Editing a minibinder against a HepT-like protein

The target is a bacterial HepT-like domain-containing protein.

Target sequence: MDVLELQTLASELADDAGVAAGALELAERRYAEGTPASFDSSAYHLSRCYNVIEQMGLRTAKVFENSLDDDKGWHTELIRRLSIRIPGVRPPLFSAEIRQPLQELRAFRHVFVHAYDLSVDPDKLALVLKYGRVVVDRLSALVSAFVAAVAKEQGLELPPVG

Starting minibinder: SEELDFNLDSPEAERFGMYFQDLGDLVDHVLARLREAGMDEEAERVRREFAAILARAQAAPPSEYAEIYAEANRLVDEMFRLMREALRRQAQ

This is the structural model for those sequences.
């Protein structure tokens, strides 16, 4: 890949991280309101936060890896694949530290979007919100580290971020 | 749910379109639950409000996205309030 392609991806991932952080912040504010309906809204925005992070993974994979849409198992494999280095292709985007929190977010989103019903347990939601916070707080640094690692591996020189 | 037609010329516009795709899925679910509970007037109000927000969103420049997000998020809050009411009615 060239410098422009990497700069474009870097900007897109940074923007995605910001959107995920905004969705989590809204989910946290709805949780704090403490009503049954506000817990439902919190769960919705937490699911939206995960959807943005999944999009970050898909965007990254599309740049470095051929075809990810040939079978329906790739959604469950995305976190694993982006948590490992693929030699000669790309470094990991997700650190080992956020792998399990990401899996918890994915599992929560899967259950919630299939029902949208009113079975949201506030104690379970609080735990998953904490997993979301662990991920979101690290995303910008993970993006920066990923971009730097790609540039180094491909011998690219990037201008300063900003 | 229906595939929504959005401008995909920038990452900002792509995220906006994806937000509305997800919102459309929620709206479809909520409408079904409200109608099942006999809350047809509330379902029609939700349908009309979503349609108005969606039409604005599909025509909006990026400078309007923040305001449209805020309006859409208020609709999300109202939809969950209505779904809780629907559950209460069906439990009677």
């Amino acid at each position: 890949m060239d410098v422009l392609e990497l700069q474009t991806l870097a900007s897109e991932l940074a923007d995605d991280a910001g959107v995920a952080a905004g969705a989590l912040e809204l989910a946290e504010r709805r949780y704090a309101e403490g009503t049954p309906a506000s817990f439902d809204s919190s769960a919705y925005h937490l699911s939206r936060c995960y959807n943005v992070i999944e999009q970050m993974g898909l965007r990254t994979a599309k740049v470095f890896e051929n075809s990810l849409d040939d079978d329906k198992g790739w959604h469950t494999e995305l976190i694993r694949r982006l948590s490992i280095r693929i030699p000669g292709v790309r470094p990991p985007l997700f650190s080992a530290e956020i792998r399990q929190p990401l899996q918890e977010l994915r599992a929560f989103r899967h259950v919630f979007v299939h029902a949208y019903d009113l079975s949201v347990d506030p104690d379970k939601l609080a735990l998953v919100l904490k997993y979301g916070r662990v991920v979101v707080d690290r995303l910008s640094a993970l993006v920066s580290a990923f971009v730097a690692a790609v540039a180094k591996e491909q011998g690219l020189e990037l201008p300063p971020v900003g | 749910s229906e595939e929504l037609d959005f401008n995909l010329d920038s990452p900002e516009a792509e995220r906006f379109g994806m937000y509305f795709q997800d919102l459309g899925d929620l709206v479809d679910h909520v409408l079904a639950r409200l109608r099942e509970a006999g809350m047809d007037e509330e379902a029609e109000r939700v349908r009309r409000e979503f349609a108005a927000i969606l039409a604005r969103a599909q025509a909006a420049p990026p400078s309007e996205y923040a305001e449209i997000y805020a309006e859409a998020n208020r609709l999300v809050d109202e939809m969950f309030r209505l779904m809780r009411e629907a559950l209460r009615r069906q439990a009677q």

All structures and binding effects here are computed, not measured, and they may be mistaken.

The first mutant combines F80N and M83L, which are predicted to make a far worse binder. In the parent, F80 on the binder's third helix lies against target D40, S41, Y44 and F112, while M83 only grazes target Y116. The mutant cannot be placed reliably on the target. Trading a well-surrounded aromatic ring for a small amide is the likelier cause.

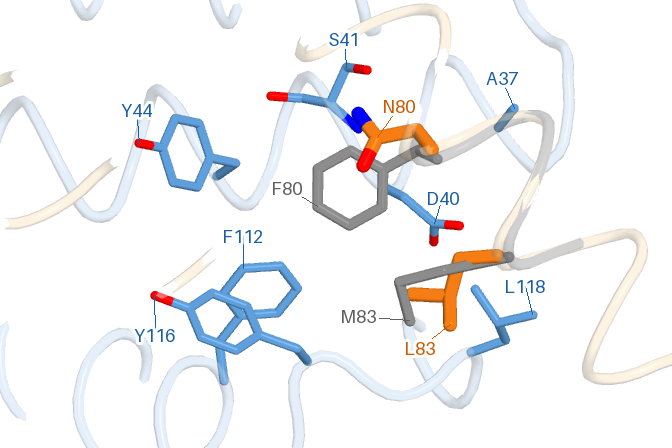
F80N and M83L overlaid on the parent's pose near target Y44, F112 and Y116, with old side chains gray, new ones orange and target residues blue. In every panel, a dashed line is a polar contact in that particular model; only those that persist from model to model count as bonds in the text.

H29L with R84M greatly weakens the modelled interface. H29, on the first helix, rests against target Y116. R84, on the third, lies over target P36 and A37, hydrogen bonds to the P36 backbone and forms a salt bridge with D40. No dependable pose emerges, perhaps because methionine cannot supply those polar bonds.

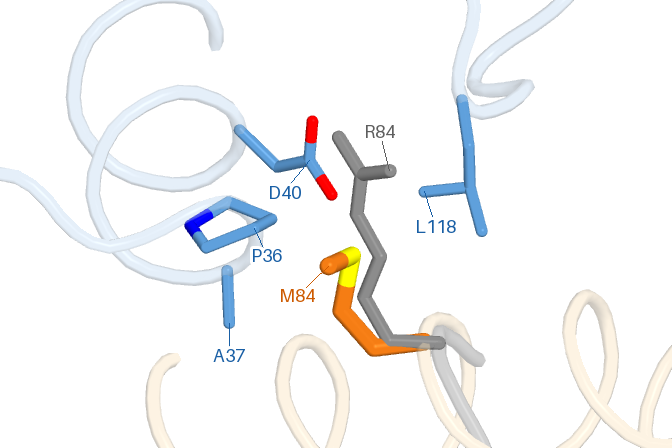
R84M overlaid on the parent's pose beside target P36, A37 and D40.

For R15K with F80W, the prediction is a large loss relative to the parent. R15, on the first helix, pairs with target D16 and touches V19, though it also sits near the like-charged R59. Lysine keeps the charge and tryptophan the aromatic character, yet the binding mode becomes uncertain. The larger ring may not fit the space phenylalanine occupies.

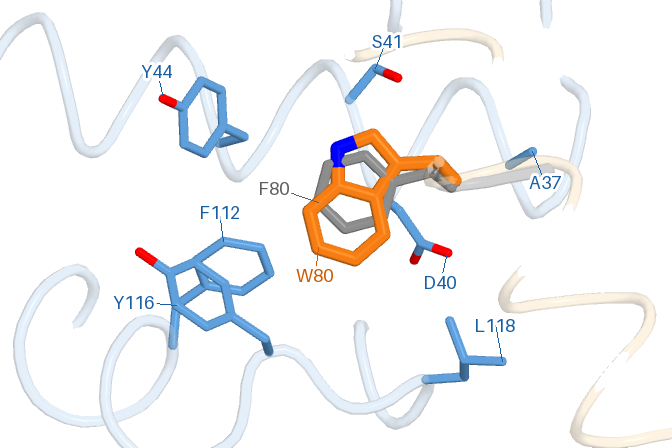
F80W overlaid on the parent's pose among target D40, S41, Y44 and F112.

L26I and M83T together make a much poorer binder in the model. The binder's L26, on the first helix, nestles against target Y44 and Y116, and the mutant has no trustworthy pose. Both new residues branch at the beta carbon, which suits helices less well and could disturb the fit against the tyrosines.

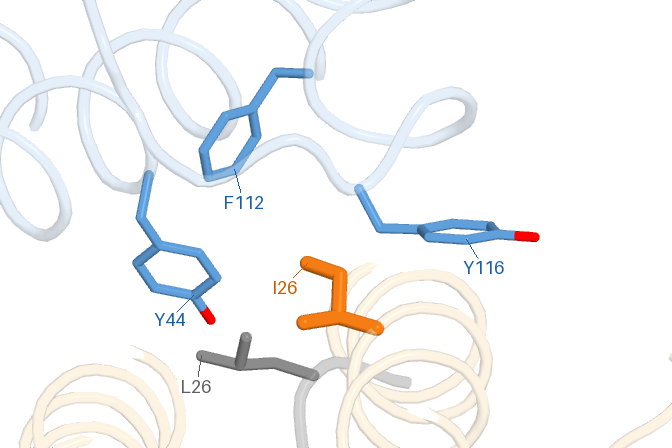
L26I with target Y44, F112 and Y116.

D25N with R84H strengthens the predicted interface. D25, on the first helix, only brushes target Y116, and N25 has no persistent contact. H84 stays against target P36 and A37, giving up the backbone bond and replacing the D40 salt bridge with a hydrogen bond. A compact polar ring may suit this spot, or removing the charge at 25 may help; the contacts do not settle it. Both edits enter the parent.

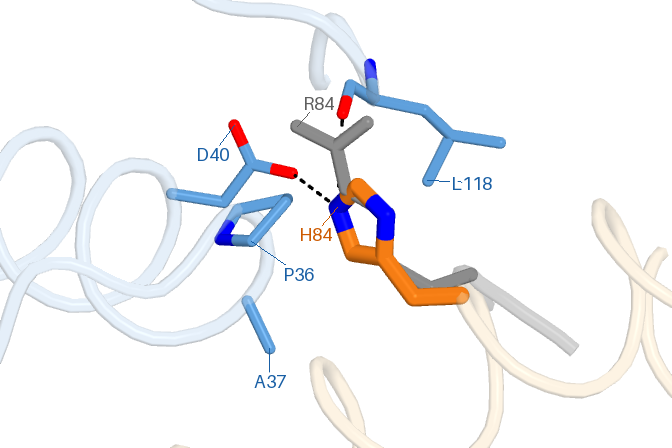
R84H beside target P36, A37 and D40.

Y69E with N73D, both on the third helix, comes out roughly level with the parent in predicted binding. Position 69 loses a marginal contact with target R48, while D73 sits against the target's L26 and H45 just as asparagine does. Preserving that fit may be why the added charge is tolerated. The parent stays.

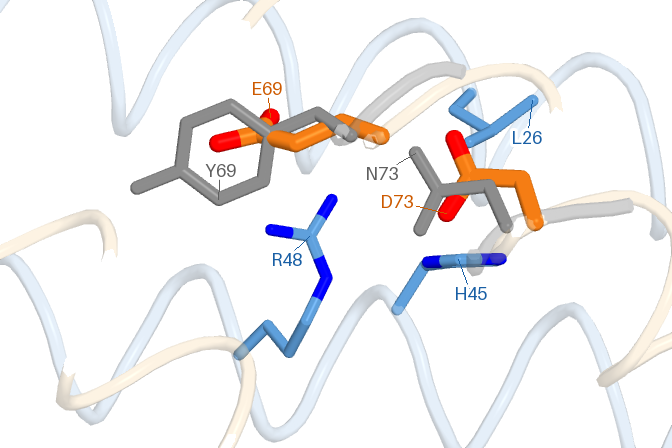
N73D and Y69E near target L26, H45 and R48.

D77N with H84V is expected to bind far less well. D77, on the third helix, forms a salt bridge with target R30 and a hydrogen bond with S41. Asparagine removes the charge, valine cannot hydrogen bond to target D40, and the model finds no convincing placement. Either change could be responsible.

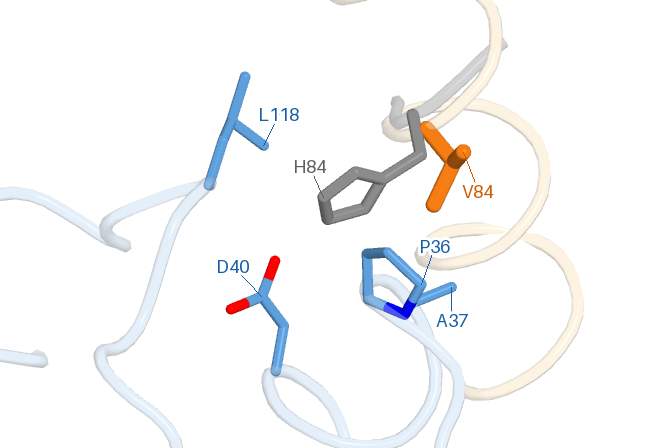
H84V overlaid on the parent's pose near target P36, A37 and D40.

L26M with M83I substantially weakens the computed interface. M26 still reaches target Y44 and Y116, while I83 has no steady partner. Elsewhere, binder F80 trades target F112 for A37, N73 and R81 lose contacts, and E14 gains a salt bridge with target R59. This suggests a subtle reseating of the third helix.

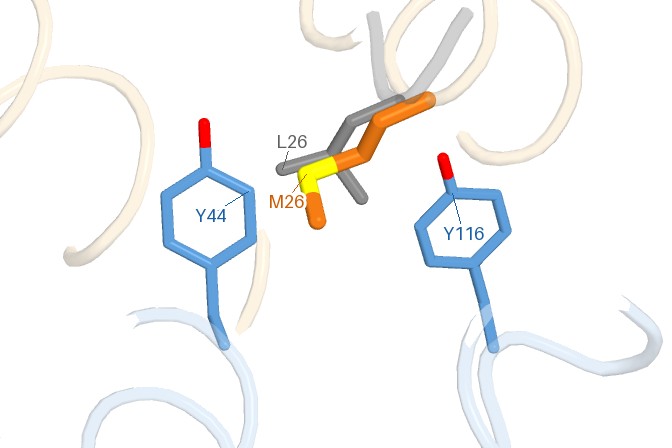
L26M against target Y44 and Y116.

For D22A with L26H, predicted binding falls far below the parent's. D22, on the first helix, hydrogen bonds to target N51, and alanine puts nothing in its place. H26 still touches target Y44 and Y116, but a polar ring is plausibly a poor substitute for leucine there.

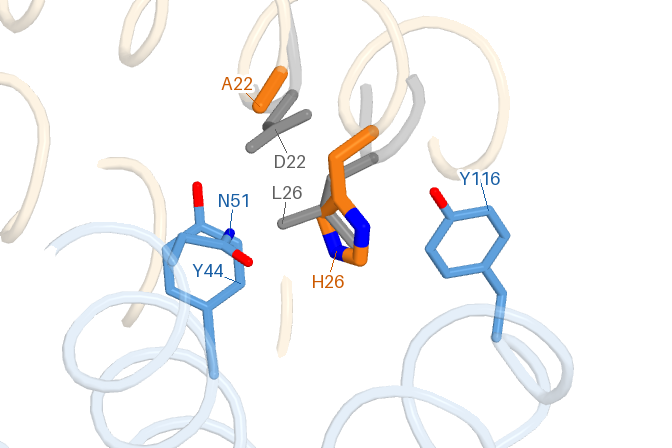
L26H and D22A with target Y44, N51 and Y116.

L26M paired with H84R makes a far worse binder in the prediction. M26 keeps both tyrosine contacts, and the restored arginine forms a salt bridge with target D40 and a hydrogen bond to the L118 backbone. These contacts do not explain the drop. Both L26M mutants fare badly, which casts suspicion on methionine here, though it is never tested alone.

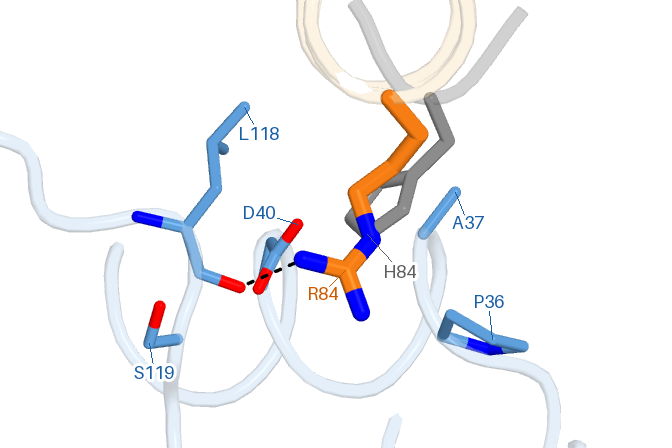
H84R near target P36, A37, D40 and L118.

P11A with F80V severely weakens the modelled interface. P11, at the start of the first helix, touches target E12 and R59. The mutant has no reliable pose. Valine is hydrophobic but probably too short to cover the surface that F80 spans between target D40 and F112.

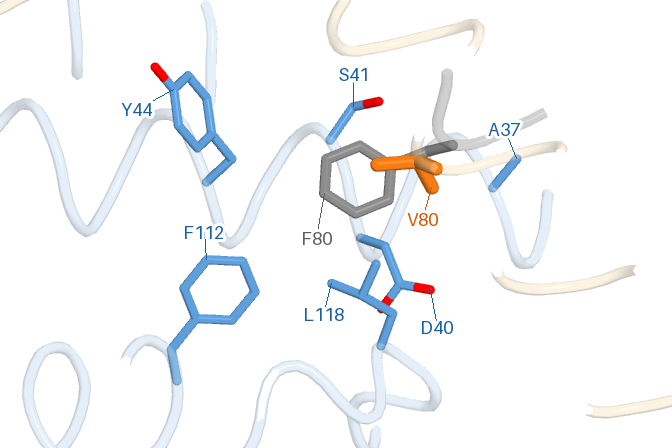
F80V among target D40, S41, Y44 and F112.

With L26W and V76S, the computed result is a large loss. The binder's L26 and V76 approach target Y44 from the first and third helices, and the mutant cannot be docked with any assurance. Tryptophan may crowd that tyrosine, while serine withdraws nonpolar surface from it.

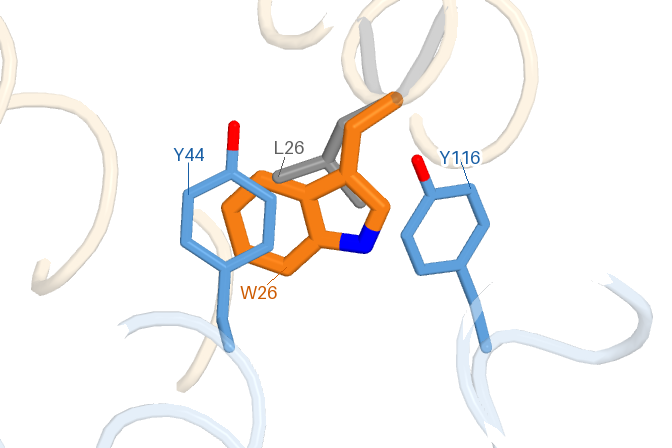
L26W overlaid on the parent's pose beside target Y44 and Y116.

F16H with D22F makes a better predicted binder. Position 16, on the first helix, has no steady target contact before or after. F22 gives up the hydrogen bond to target N51 and settles against Y44, S47, R48 and V113. Binder L23 also gains a backbone hydrogen bond with target Y44, F80 reaches A37, and E14 pairs with R59. The ring probably fills space that aspartate leaves open, although a contribution from H16 cannot be excluded. Both edits are carried forward.

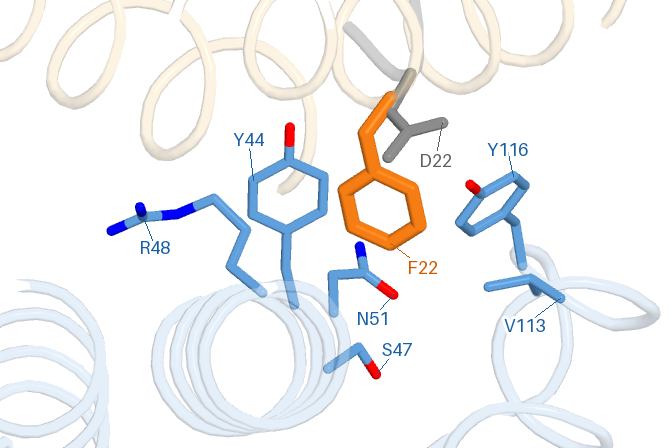
D22F among target Y44, S47, R48, N51 and V113.

P11G with L23M leaves the predicted interface about as strong as before. Glycine retains only glancing contact with target E12 and R59, suggesting that proline contributes little there. M23 keeps the hydrogen bond with target Y44, as expected for a bond made through the backbone. The parent is retained.

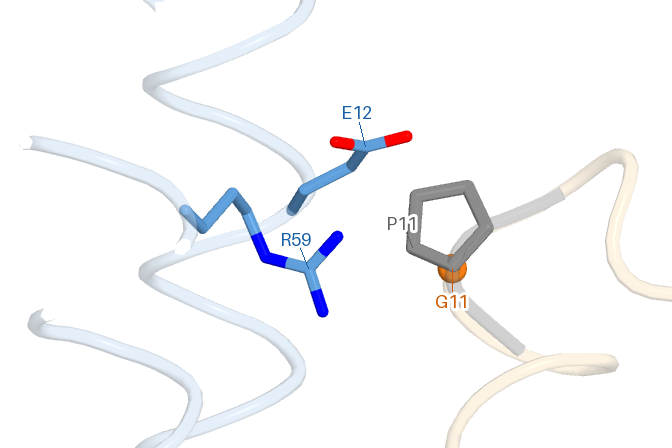
P11G near target E12 and R59.

For R15F with M18F, the model gives a loss relative to the parent. F15 touches target V19 and V52 but cannot pair with D16. M18, also on the first helix, lies along target N51 and Q55, whereas F18 only skims Q55. Losing the polar partner for D16 and the flexible methionine's fit could both matter.

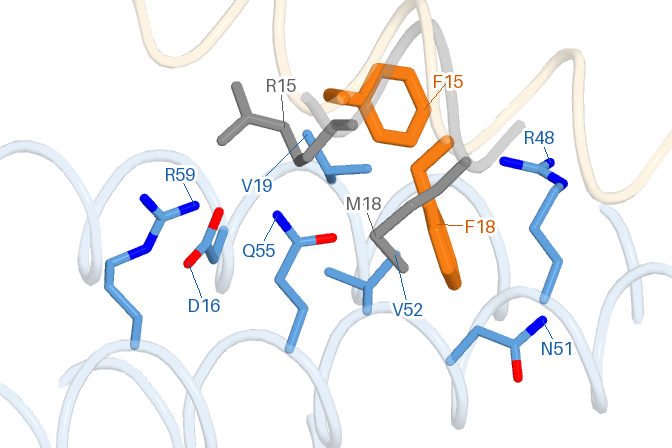
R15F and M18F near target D16, V19, N51, V52 and Q55.

H29R with M83W leaves predicted binding essentially unchanged. In this parent, H29 rests on target Y116 and D117; arginine instead hydrogen bonds to the backbone of F112 and A115. W83 keeps methionine's contact with target D117 and adds L118, while binder L26 loses Y116. The gains and losses may cancel, and neither edit is kept.

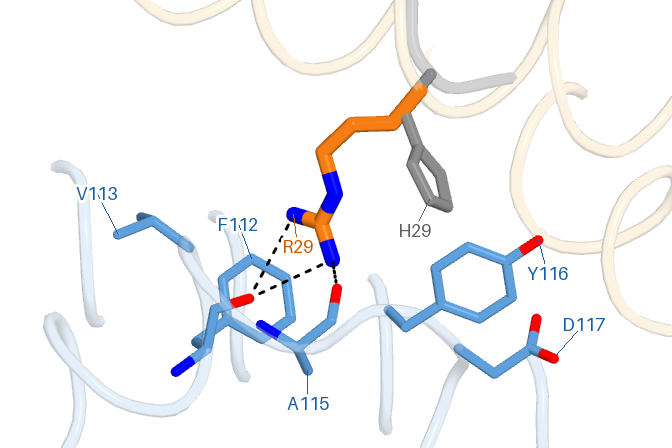
H29R with target F112, A115, Y116 and D117.

F80K with H84L sharply weakens the computed interface, and no credible pose remains. Lysine puts a charge where the ring meets target Y44 and F112, and leucine removes the hydrogen bond to D40. Both changes resemble earlier ones that accompany large predicted losses.

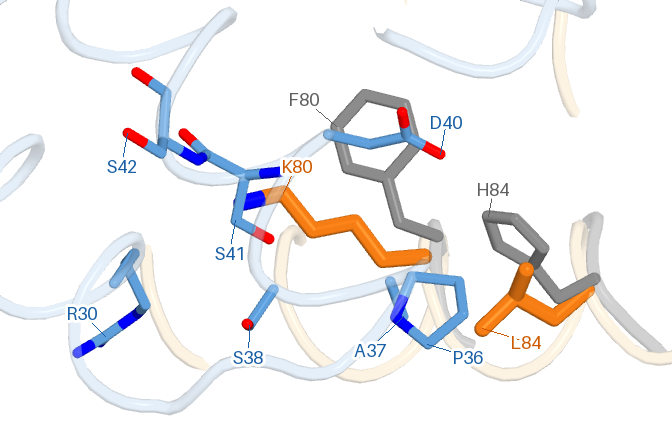
F80K and H84L overlaid on the parent's pose near target P36, A37, D40 and S41.

R15H with D77I shows approximate parity with the parent in predicted binding. H15 hydrogen bonds to target D16 and still touches V19, though binder P11 loses its contacts. I77 abandons the bonds to target R30 and S41 and leans against A37, S38 and S41. The R30 salt bridge therefore seems replaceable, which shifts suspicion toward valine in the earlier D77N and H84V mutant. The parent stands.

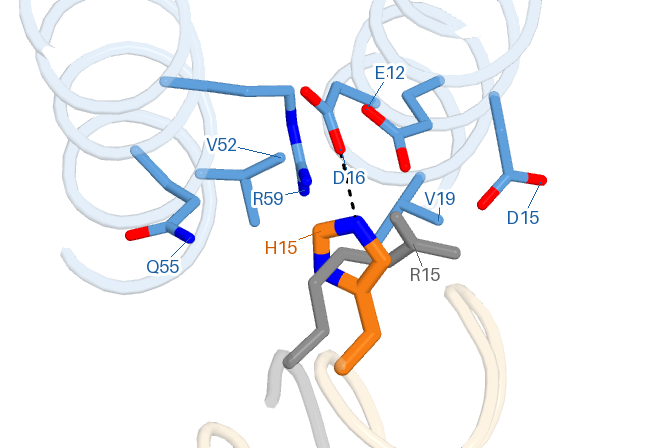
R15H near target D16, V19 and R59.

The best design carries F16H, D22F, D25N and R84H. It is predicted to bind far better than the start, with a confidently modelled interface.

Final sequence: SEELDFNLDSPEAERHGMYFQFLGNLVDHVLARLREAGMDEEAERVRREFAAILARAQAAPPSEYAEIYAEANRLVDEMFRLMHEALRRQAQ

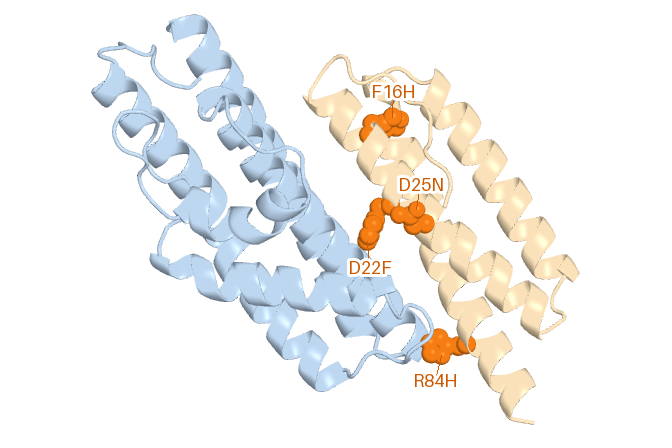
The final complex, with the target pale blue, the binder pale orange and side chains that differ from the start as orange spheres.

The predictions favor a hydrophobic center around target Y44, built from binder F22, L26, V76 and F80. Phenylalanine at 22 accompanies a gain, and every mutant replacing L26 or F80 fares far worse, whether the substitute is larger, similar in size or more polar. Because all edits come in pairs, these positional preferences remain inferences.

Around that center, the predictions favor side chains that can hydrogen bond to the target's acids: histidine at binder position 84 for D40, and arginine or histidine at 15 for D16. Methionine at 18 appears to suit target N51 and Q55. There is more latitude at binder positions 11, 23, 29, 69, 73, 77 and 83, each of which accepts a substitution with little predicted change. The things to avoid are reshaping L26 or F80 and putting purely nonpolar side chains at 15 or 84.